Engineer: The target is a minor tail protein, or possibly one domain of it: MSTTVIRAIGELTPPPPEPVAVQIVEVHASRIELRAGDQTISVATLFSRGPSWVVDPSIPGVPPCPAFLVTNRSEAIDALTQVGHIYVAAKTGEIK

The starting binder is an antibody Fv: VH: EVQLQESGTELVKPGASVKISCKASGYTFTSYQMHWVKQRPEQGLEWIGYILTSLGIAKYNEKFKVKATLTADQSSSTAYMQLNSLTSEDSAVYFCKRERWSSDYYDYWGQGTTLTVSS VL: DIELTQSPSSLSASLGGKVTITCKASQDIHKLLGWYQHKPGKGPRLLIHYTSKLQPGIPSRFRGSGSGRDYSFSISNLEGGDIATYYCLQDLESYTFGGGTKLEIK

Backbone model:
């Protein structure tokens, strides 16, 4: 999520940070990516013809986390969405 | 530093089984997948499968689904590949490799284990 | 299964020259293709992932491109250290290597 900042005229203030935008992209029926522009941030892949999905919750520049299973595609999307929230927070300086 | 240390050269008889190890150090073992690759001079590289080290579950190339069994021991940070019912076609160099999906991943491989199957 | 047809199987070139290797997939692999270098006595080394993204520490004289089913890899300003076998790899599903290209420098 991006942050909106109102800047006072005539004062020396830093410009607001660029909005951080992420999107969920279905690259293939068995692969879903969390992307920021052209950069792949995190991935979920169909495990063994389904219905389970493996989610890799790691993001670039942050110590990697173990992958985990979810039971369906919707849960994989939900998991990547949560990774996206963490990524955006990290890029805007809201956590660690 | 990241290191993957494989077991040494193995000489085995046809029909036997062998278990090749890959001991990881220098990183959090459960945060990466471990992949296995077969190399023969005339057949090049073949992907065997991977194991999710945190969960102990594996995905296999269909060609190797009966031949290979992948396991991992989190307490020793070691991945294993067992090869069953060995034949001369299993003679090869076998590599483990660490993997994670990211545009910024560094690629790390073991030094290879040479398996020779002969009578 | 996704098949990768890599061409040529062997290649001979001069120091300072340029070579191009191609990899054709049996189906659209959505740019999920990497290029590996393999020298005898060492493990393979990833040079390029996602078609064109260089791994850290890999010089820009290595280049990848392509989309859909058709992918290319080139090495410019060839050096003796580039003598190796090169492989493409798709990682869309069930990971597949191409047949390999042996590079010799005369």
């Amino acid at each position: 999520m991006s942050t909106t900042v109102i800047r006072a005229i005539g004062e020396l203030t830093p410009p607001p940070p660029e909005p951080v935008a992420v999107q969920i992209v279905e690259v293939h029926a068995s692969r879903i990516e969390l992307r920021a522009g052209d950069q792949t941030i995190s991935v979920a892949t169909l495990f063994s013809r389904g219905p389970s999905w493996v989610v890799d919750p790691s993001i670039p520049g942050v110590p990697p986390c173990p992958a985990f299973l979810v039971t369906n595609r919707s849960e994989a999307i939900d998991a990547l969405t949560q990774v996206g929230h963490i990524y955006v927070a990290a890029k805007t300086g809201e956590i660690k | 530093e990241v290191q993957l240390q494989e077991s040494g050269t193995e000489l085995v008889k046809p029909g036997a089984s062998v278990k090749i190890s890959c001991k990881a150090s220098g990183y959090t073992f459960t945060s990466y997948q471990m992949h296995w690759v077969k190399q023969r001079p005339e057949q090049g590289l073949e992907w065997i499968g991977y194991i999710l080290t945190s969960l102990g579950i594996a995905k296999y190339n269909e060609k190797f689904k009966v031949k290979a069994t992948l396991t991992a021991d989190q307490s020793s940070s070691t991945a294993y590949m067992q090869l069953n019912s060995l034949t001369s076609e299993d003679s090869a160099v076998y590599f483990c490799k660490r993997e994670r999906w990211s545009s910024d991943y560094y690629d790390y491989w073991g030094q290879g284990t040479t398996l020779t199957v002969s009578s | 299964d996704i098949e990768l047809t890599q061409s040529p199987s062997s290649l001979s070139a001069s120091l300072g020259g340029k070579v191009t290797i191609t990899c054709k997939a049996s189906q659209d692999i959505h740019k999920l293709l990497g290029w590996y270098q393999h020298k005898p006595g060492k493990g393979p080394r990833l040079l390029i992932h996602y078609t064109s993204k260089l791994q850290p520490g890999i010089p820009s004289r290595f280049r990848g491109s392509g989309s859909g089913r058709d992918y290319s890899f080139s090495i410019s300003n060839l050096e003796g250290g580039d003598i190796a076998t090169y492989y493409c790899l798709q990682d869309l599903e069930s990971y597949t290597f191409g047949g390999g290209t042996k590079l010799e420098i005369k």

Where does it sit?

Analyst: On several strands and their neighboring loops. The heavy chain meets a largely hydrophobic surface around target F47, V54 and L69 and extends to S58 and P64, while the light chain lies by target V27, H28, R31 and R35. Numbering runs sequentially along each chain, not by an antibody scheme. All structures and outcomes here are computed, not measured.

Engineer: What is the verdict on heavy-chain I57V with R100P?

Analyst: Strongly detrimental in the prediction, so the start remains the parent. I57, in CDR-H2, rests against target F47 and L69, and R100, in CDR-H3, hydrogen-bonds to target S58 and touches P64. The mutant has no reliable placement. Proline removes the hydrogen-bond donors and constrains the loop, a plausible cause, but the mutations cannot be judged separately.

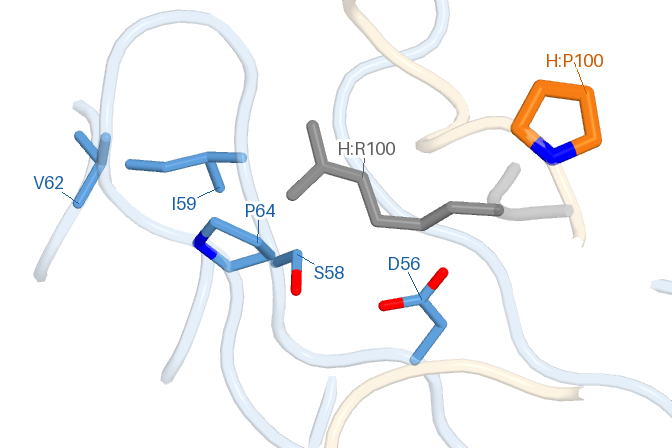
Heavy-chain R100P overlaid on the parent's pose near target D56, S58 and P64, with the old side chain gray, the new one orange and target residues blue. Each close-up shows one of several predicted models, with close polar atoms joined by dashes; the text counts only contacts that most of the models share.

Engineer: Were the binder to carry heavy-chain R100K, how would it fare against the parent?

Analyst: Likely better, and it becomes the parent. Lysine keeps the hydrogen bond to target S58 and, in place of the P64 contact, forms a salt bridge with D56 and a hydrogen bond to the C65 backbone. Its compact charged tip may suit this polar spot better than arginine's broad one. Heavy-chain S102 also gains a backbone hydrogen bond to target D56, though contacts with target T45, A67 and F68 are lost.

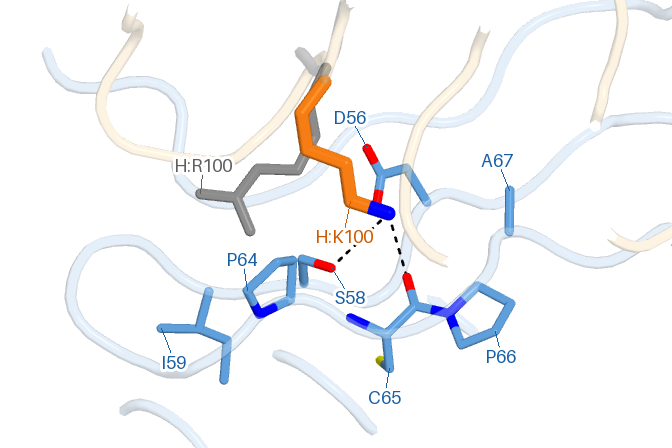
Heavy-chain R100K with target D56, S58, P64 and C65.

Engineer: Is light-chain D91N likely to harm binding?

Analyst: Yes, likely very harmful, and it is dropped. D91, in CDR-L3, hydrogen-bonds to target R31 through its backbone, and the asparagine design has no dependable pose. Asparagine could offer the same backbone bond, so the contacts leave this unexplained.

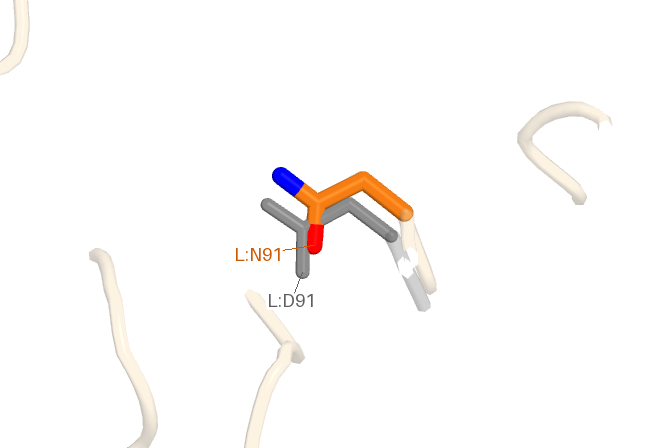
Light-chain D91N overlaid on the parent's pose, with no target residue near enough to draw.

Engineer: Does light-chain L92V hurt or help?

Analyst: It is predicted to help, and it is carried forward. This CDR-L3 leucine touches target H28 and R31, whereas valine touches only H28. Elsewhere, heavy-chain K59 and S103 gain hydrogen bonds to the backbone of target L46 and T40, respectively, and light-chain L32 reaches target V27. The benefit may come from the whole Fv settling differently.

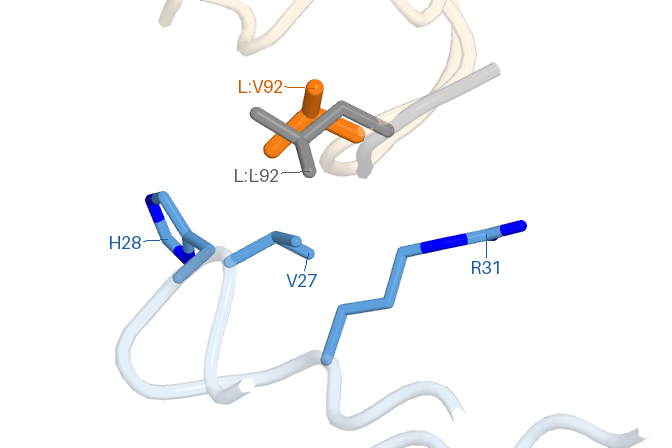
Light-chain L92V with target V27, H28 and R31.

Engineer: Could heavy-chain L55K with I57Q cost the binder some grip?

Analyst: Yes, the predicted grip loosens greatly, and the parent stays. In CDR-H2, L55 lies against target L69, and I57 against F47 and L69. With lysine and glutamine, no convincing pose emerges. Polar groups probably suit this greasy patch poorly, though neither mutation can be singled out.

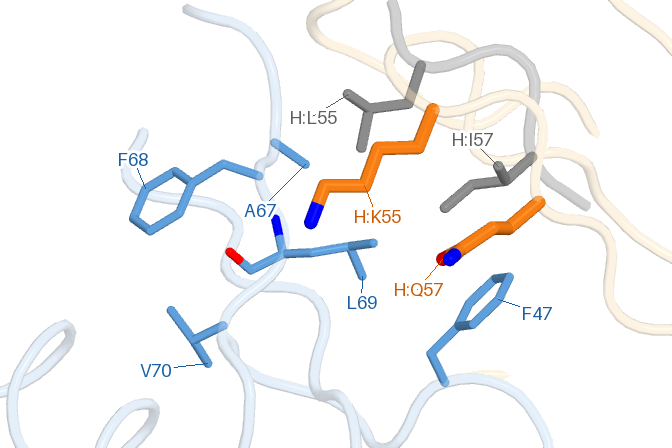
Heavy-chain L55K and I57Q overlaid on the parent's pose near target F47, F68 and L69.

Engineer: And the verdict on heavy-chain I57A with K59Y?

Analyst: Beneficial, as modelled, and both enter the parent. Alanine keeps isoleucine's contact with target F47 but gives up L69. Tyrosine loses lysine's hydrogen bond to the target L46 backbone, stays against F47 and adds S48. Heavy-chain Y50 and L52 now meet target F47 too, and L52 reaches L69. A small residue beside an aromatic one may let CDR-H2 close around F47, but the credit belongs to the pair.

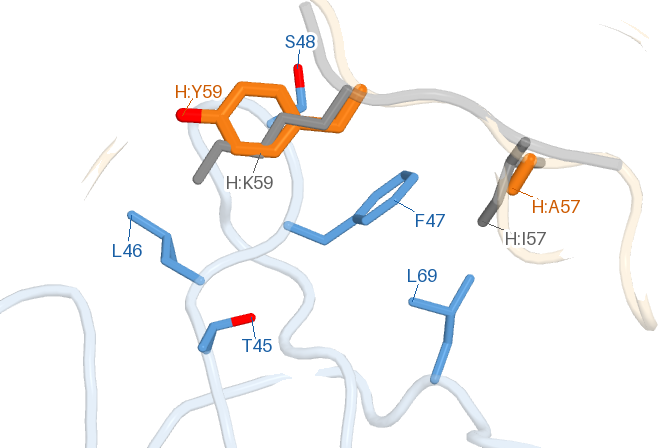
Heavy-chain I57A and K59Y with target L46, F47, S48 and L69.

Engineer: How would a design with light-chain L32D fare?

Analyst: Likely on par with the parent, which is retained. This CDR-L1 leucine leans on target R31. Aspartate forms a salt bridge with that arginine, as light-chain D91 now does too, but sits near the like charge of target E33. Light-chain K53 also loses a hydrogen bond to the target D38 backbone. The gains and costs may cancel.

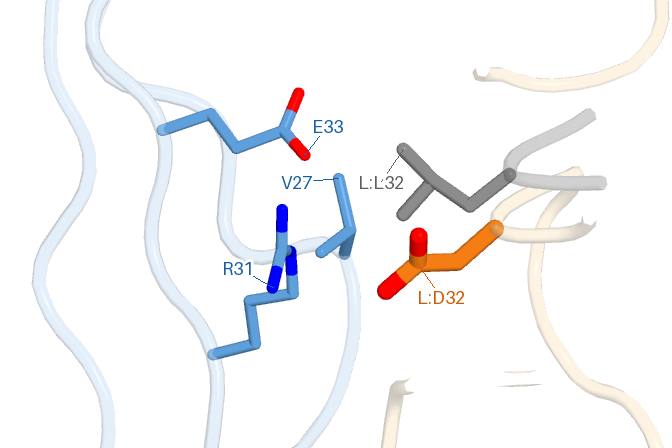
Light-chain L32D with target V27, R31 and E33.

Engineer: Is heavy-chain K100T likely to be harmful?

Analyst: Yes, the prediction is far worse, and lysine stays. K100 touches target P64 and ties together D56, S58 and the C65 backbone, while the threonine design cannot be placed with confidence. Threonine is short and uncharged, so it presumably cannot reach across that group or pair with the aspartate's charge.

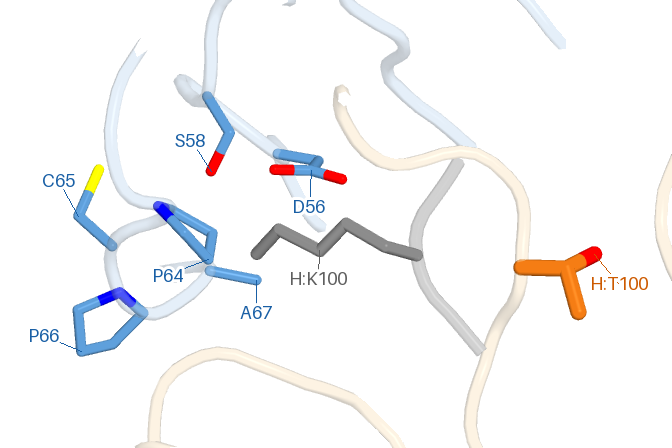
Heavy-chain K100T overlaid on the parent's pose near target D56, S58, P64 and C65.

Engineer: Would you say heavy-chain L55A hurts or helps?

Analyst: It hurts predicted binding badly and is not kept. Leucine rests on target L69, but alanine makes no lasting contact. The pose shifts, heavy-chain S31 loses its hold on target P64 and C65, and heavy-chain Y50 leaves target F47. Leucine's hydrophobic bulk seems to steady the wider interface, which also fits the earlier design containing L55K.

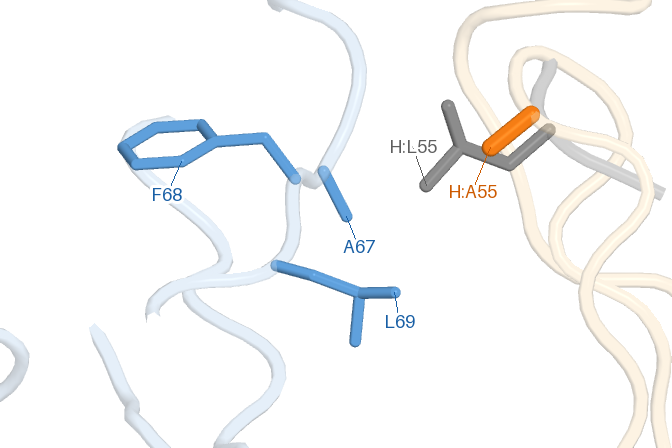
Heavy-chain L55A with target A67, F68 and L69.

Engineer: Could light-chain D91S weaken the grip?

Analyst: No, the computed grip stays about as before, and the parent is unchanged. Serine makes the same backbone hydrogen bond to target R31 as aspartate. A negative charge therefore appears dispensable here, and its loss alone cannot account for the asparagine result.

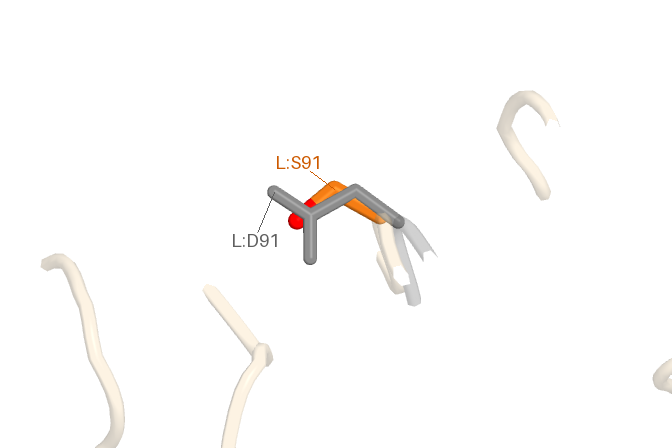
Light-chain D91S, with no target residue near enough to draw.

Engineer: What is the verdict on light-chain V92L?

Analyst: Neutral in the prediction, so valine stays. Leucine keeps the contact with target H28 and regains R31, while heavy-chain K100 loses touch with target P64. This reverses a mutation that helped earlier, so valine's advantage may depend on the surrounding sequence, which now has a different CDR-H2.

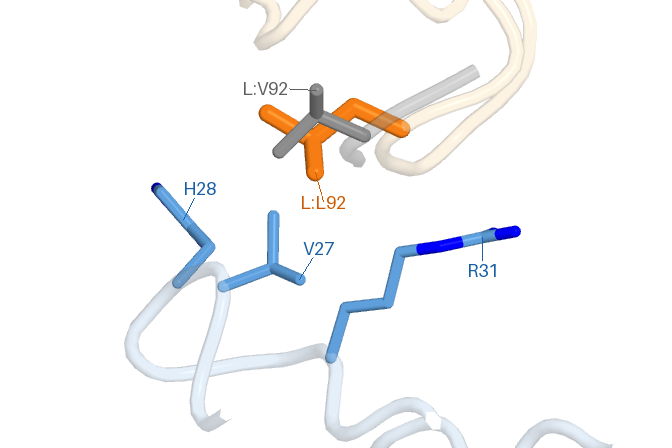
Light-chain V92L with target V27, H28 and R31.

Engineer: With heavy-chain K100S, how would the binder compare with the parent?

Analyst: Likely far worse, and it is set aside. Lysine's salt bridge to target D56 and hydrogen bonds to S58 and C65 vanish, and serine finds no consistent partner. Together with threonine, this suggests that a short hydroxyl side chain cannot replace a long, positively charged one here.

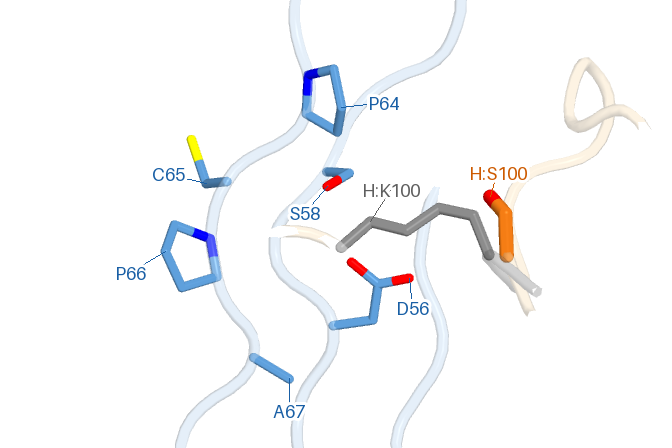
Heavy-chain K100S with target D56, S58, P64 and C65.

Engineer: Is light-chain L32Y likely to harm binding?

Analyst: No, it is likely beneficial, and it becomes the parent. Leucine touches only target R31, whereas tyrosine spreads across V27, R31 and E33 and hydrogen-bonds to E33 and R35. A neutral ring with a hydroxyl can engage both charges, probably without the repulsion aspartate meets. The gain comes despite heavy-chain K100 and W101 losing side contacts with target P64 and D56, respectively.

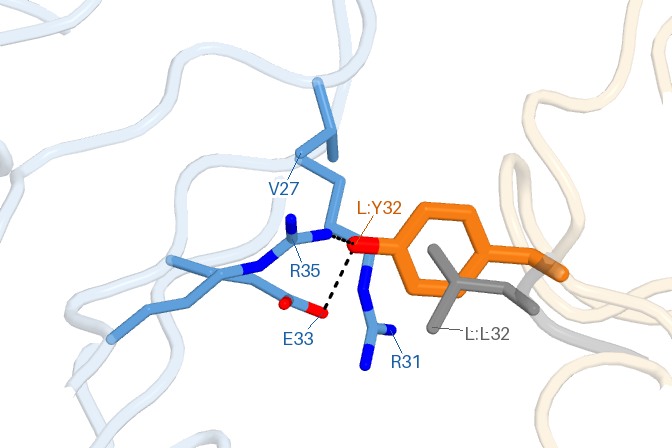
Light-chain L32Y with target V27, R31, E33 and R35.

Engineer: Does heavy-chain S102N hurt or help?

Analyst: Neither, by the prediction, so serine remains. This CDR-H3 serine touches target S42 and hydrogen-bonds to D56 through both backbone and side chain. Asparagine instead bonds to the backbone of target I41 and S58, apparently an even exchange.

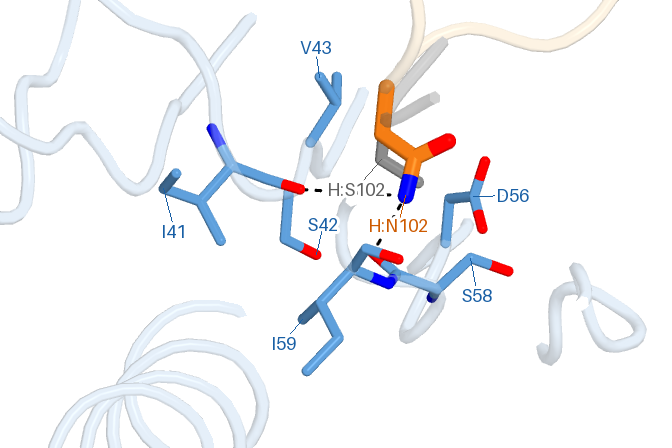
Heavy-chain S102N with target I41, S42, D56 and S58.

Engineer: Could light-chain D91G cost some grip?

Analyst: Yes, the modelled grip loosens sharply, and aspartate stays. The parent has the backbone hydrogen bond to target R31, while the glycine design lacks a trustworthy pose. With serine tolerated but asparagine and glycine not, this position may influence the shape of CDR-L3, though the contacts do not show how.

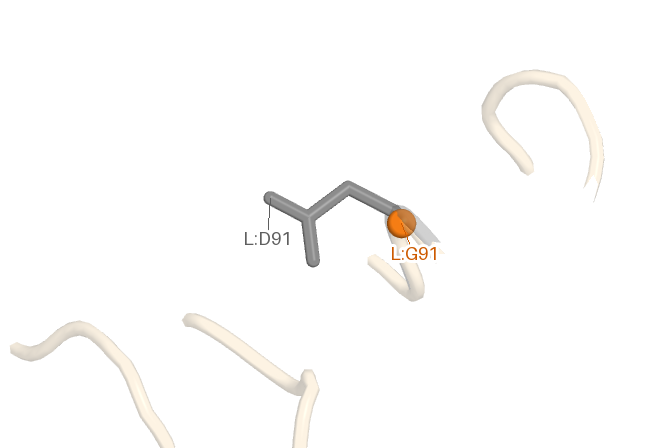
Light-chain D91G overlaid on the parent's pose, with no target residue near enough to draw.

Engineer: What is the verdict on heavy-chain W101L?

Analyst: Beneficial as computed, and it is kept. This CDR-H3 tryptophan covers target V43 and V54, and its backbone hydrogen-bonds to D56. Leucine stays against V54 and touches D56, without that bond or the V43 contact. Light-chain Y32 also lies less closely against target E33, and light-chain E93 leaves target H28. A smaller hydrophobic side chain may fit more easily, but the contacts alone do not explain the gain.

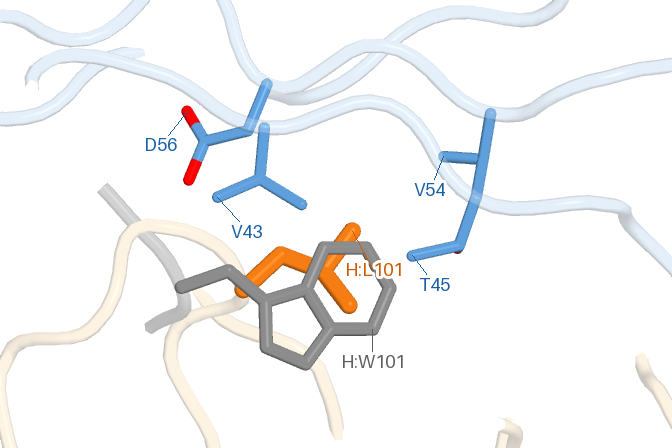
Heavy-chain W101L with target V43, V54 and D56.

Engineer: Which design is best overall?

Analyst: That last one, with heavy-chain I57A, K59Y, R100K and W101L and light-chain L32Y and L92V. It is predicted to bind far better than the start, with a confidently modelled interface. Its sequence is: VH: EVQLQESGTELVKPGASVKISCKASGYTFTSYQMHWVKQRPEQGLEWIGYILTSLGAAYYNEKFKVKATLTADQSSSTAYMQLNSLTSEDSAVYFCKREKLSSDYYDYWGQGTTLTVSS VL: DIELTQSPSSLSASLGGKVTITCKASQDIHKYLGWYQHKPGKGPRLLIHYTSKLQPGIPSRFRGSGSGRDYSFSISNLEGGDIATYYCLQDVESYTFGGGTKLEIK

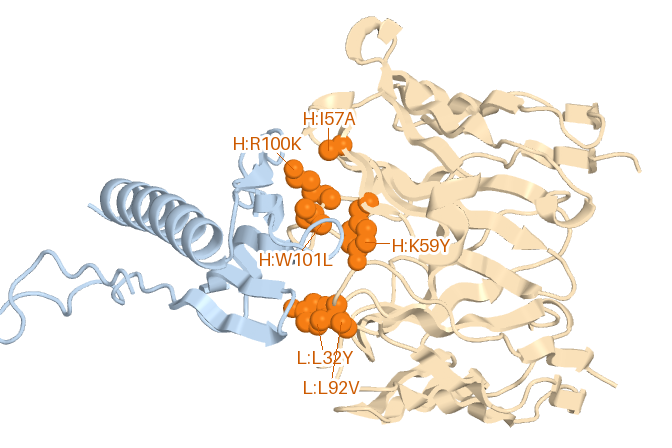
The final complex, with the target pale blue, the binder pale orange and side chains that differ from the start as orange spheres.

Engineer: What does this target want from a binder?

Analyst: The predictions favor hydrophobic cover over target F47, V54 and L69. That means keeping heavy-chain L55, pairing a small residue at heavy-chain 57 with tyrosine at 59, and choosing leucine over tryptophan at heavy-chain 101. At target D56, S58 and C65, they favor a long, positive side chain at heavy-chain 100, lysine over arginine, with serine or asparagine at 102.

The mixed charges of target R31, E33 and R35 suit tyrosine at light-chain 32, where aspartate brings no net gain. Light-chain 92 accepts valine or leucine against target H28, and 91 accepts aspartate or serine.

The predictions argue against short side chains at heavy-chain 100, alanine at heavy-chain 55, and asparagine or glycine at light-chain 91. They also disfavor the heavy-chain pairs L55K with I57Q and I57V with R100P.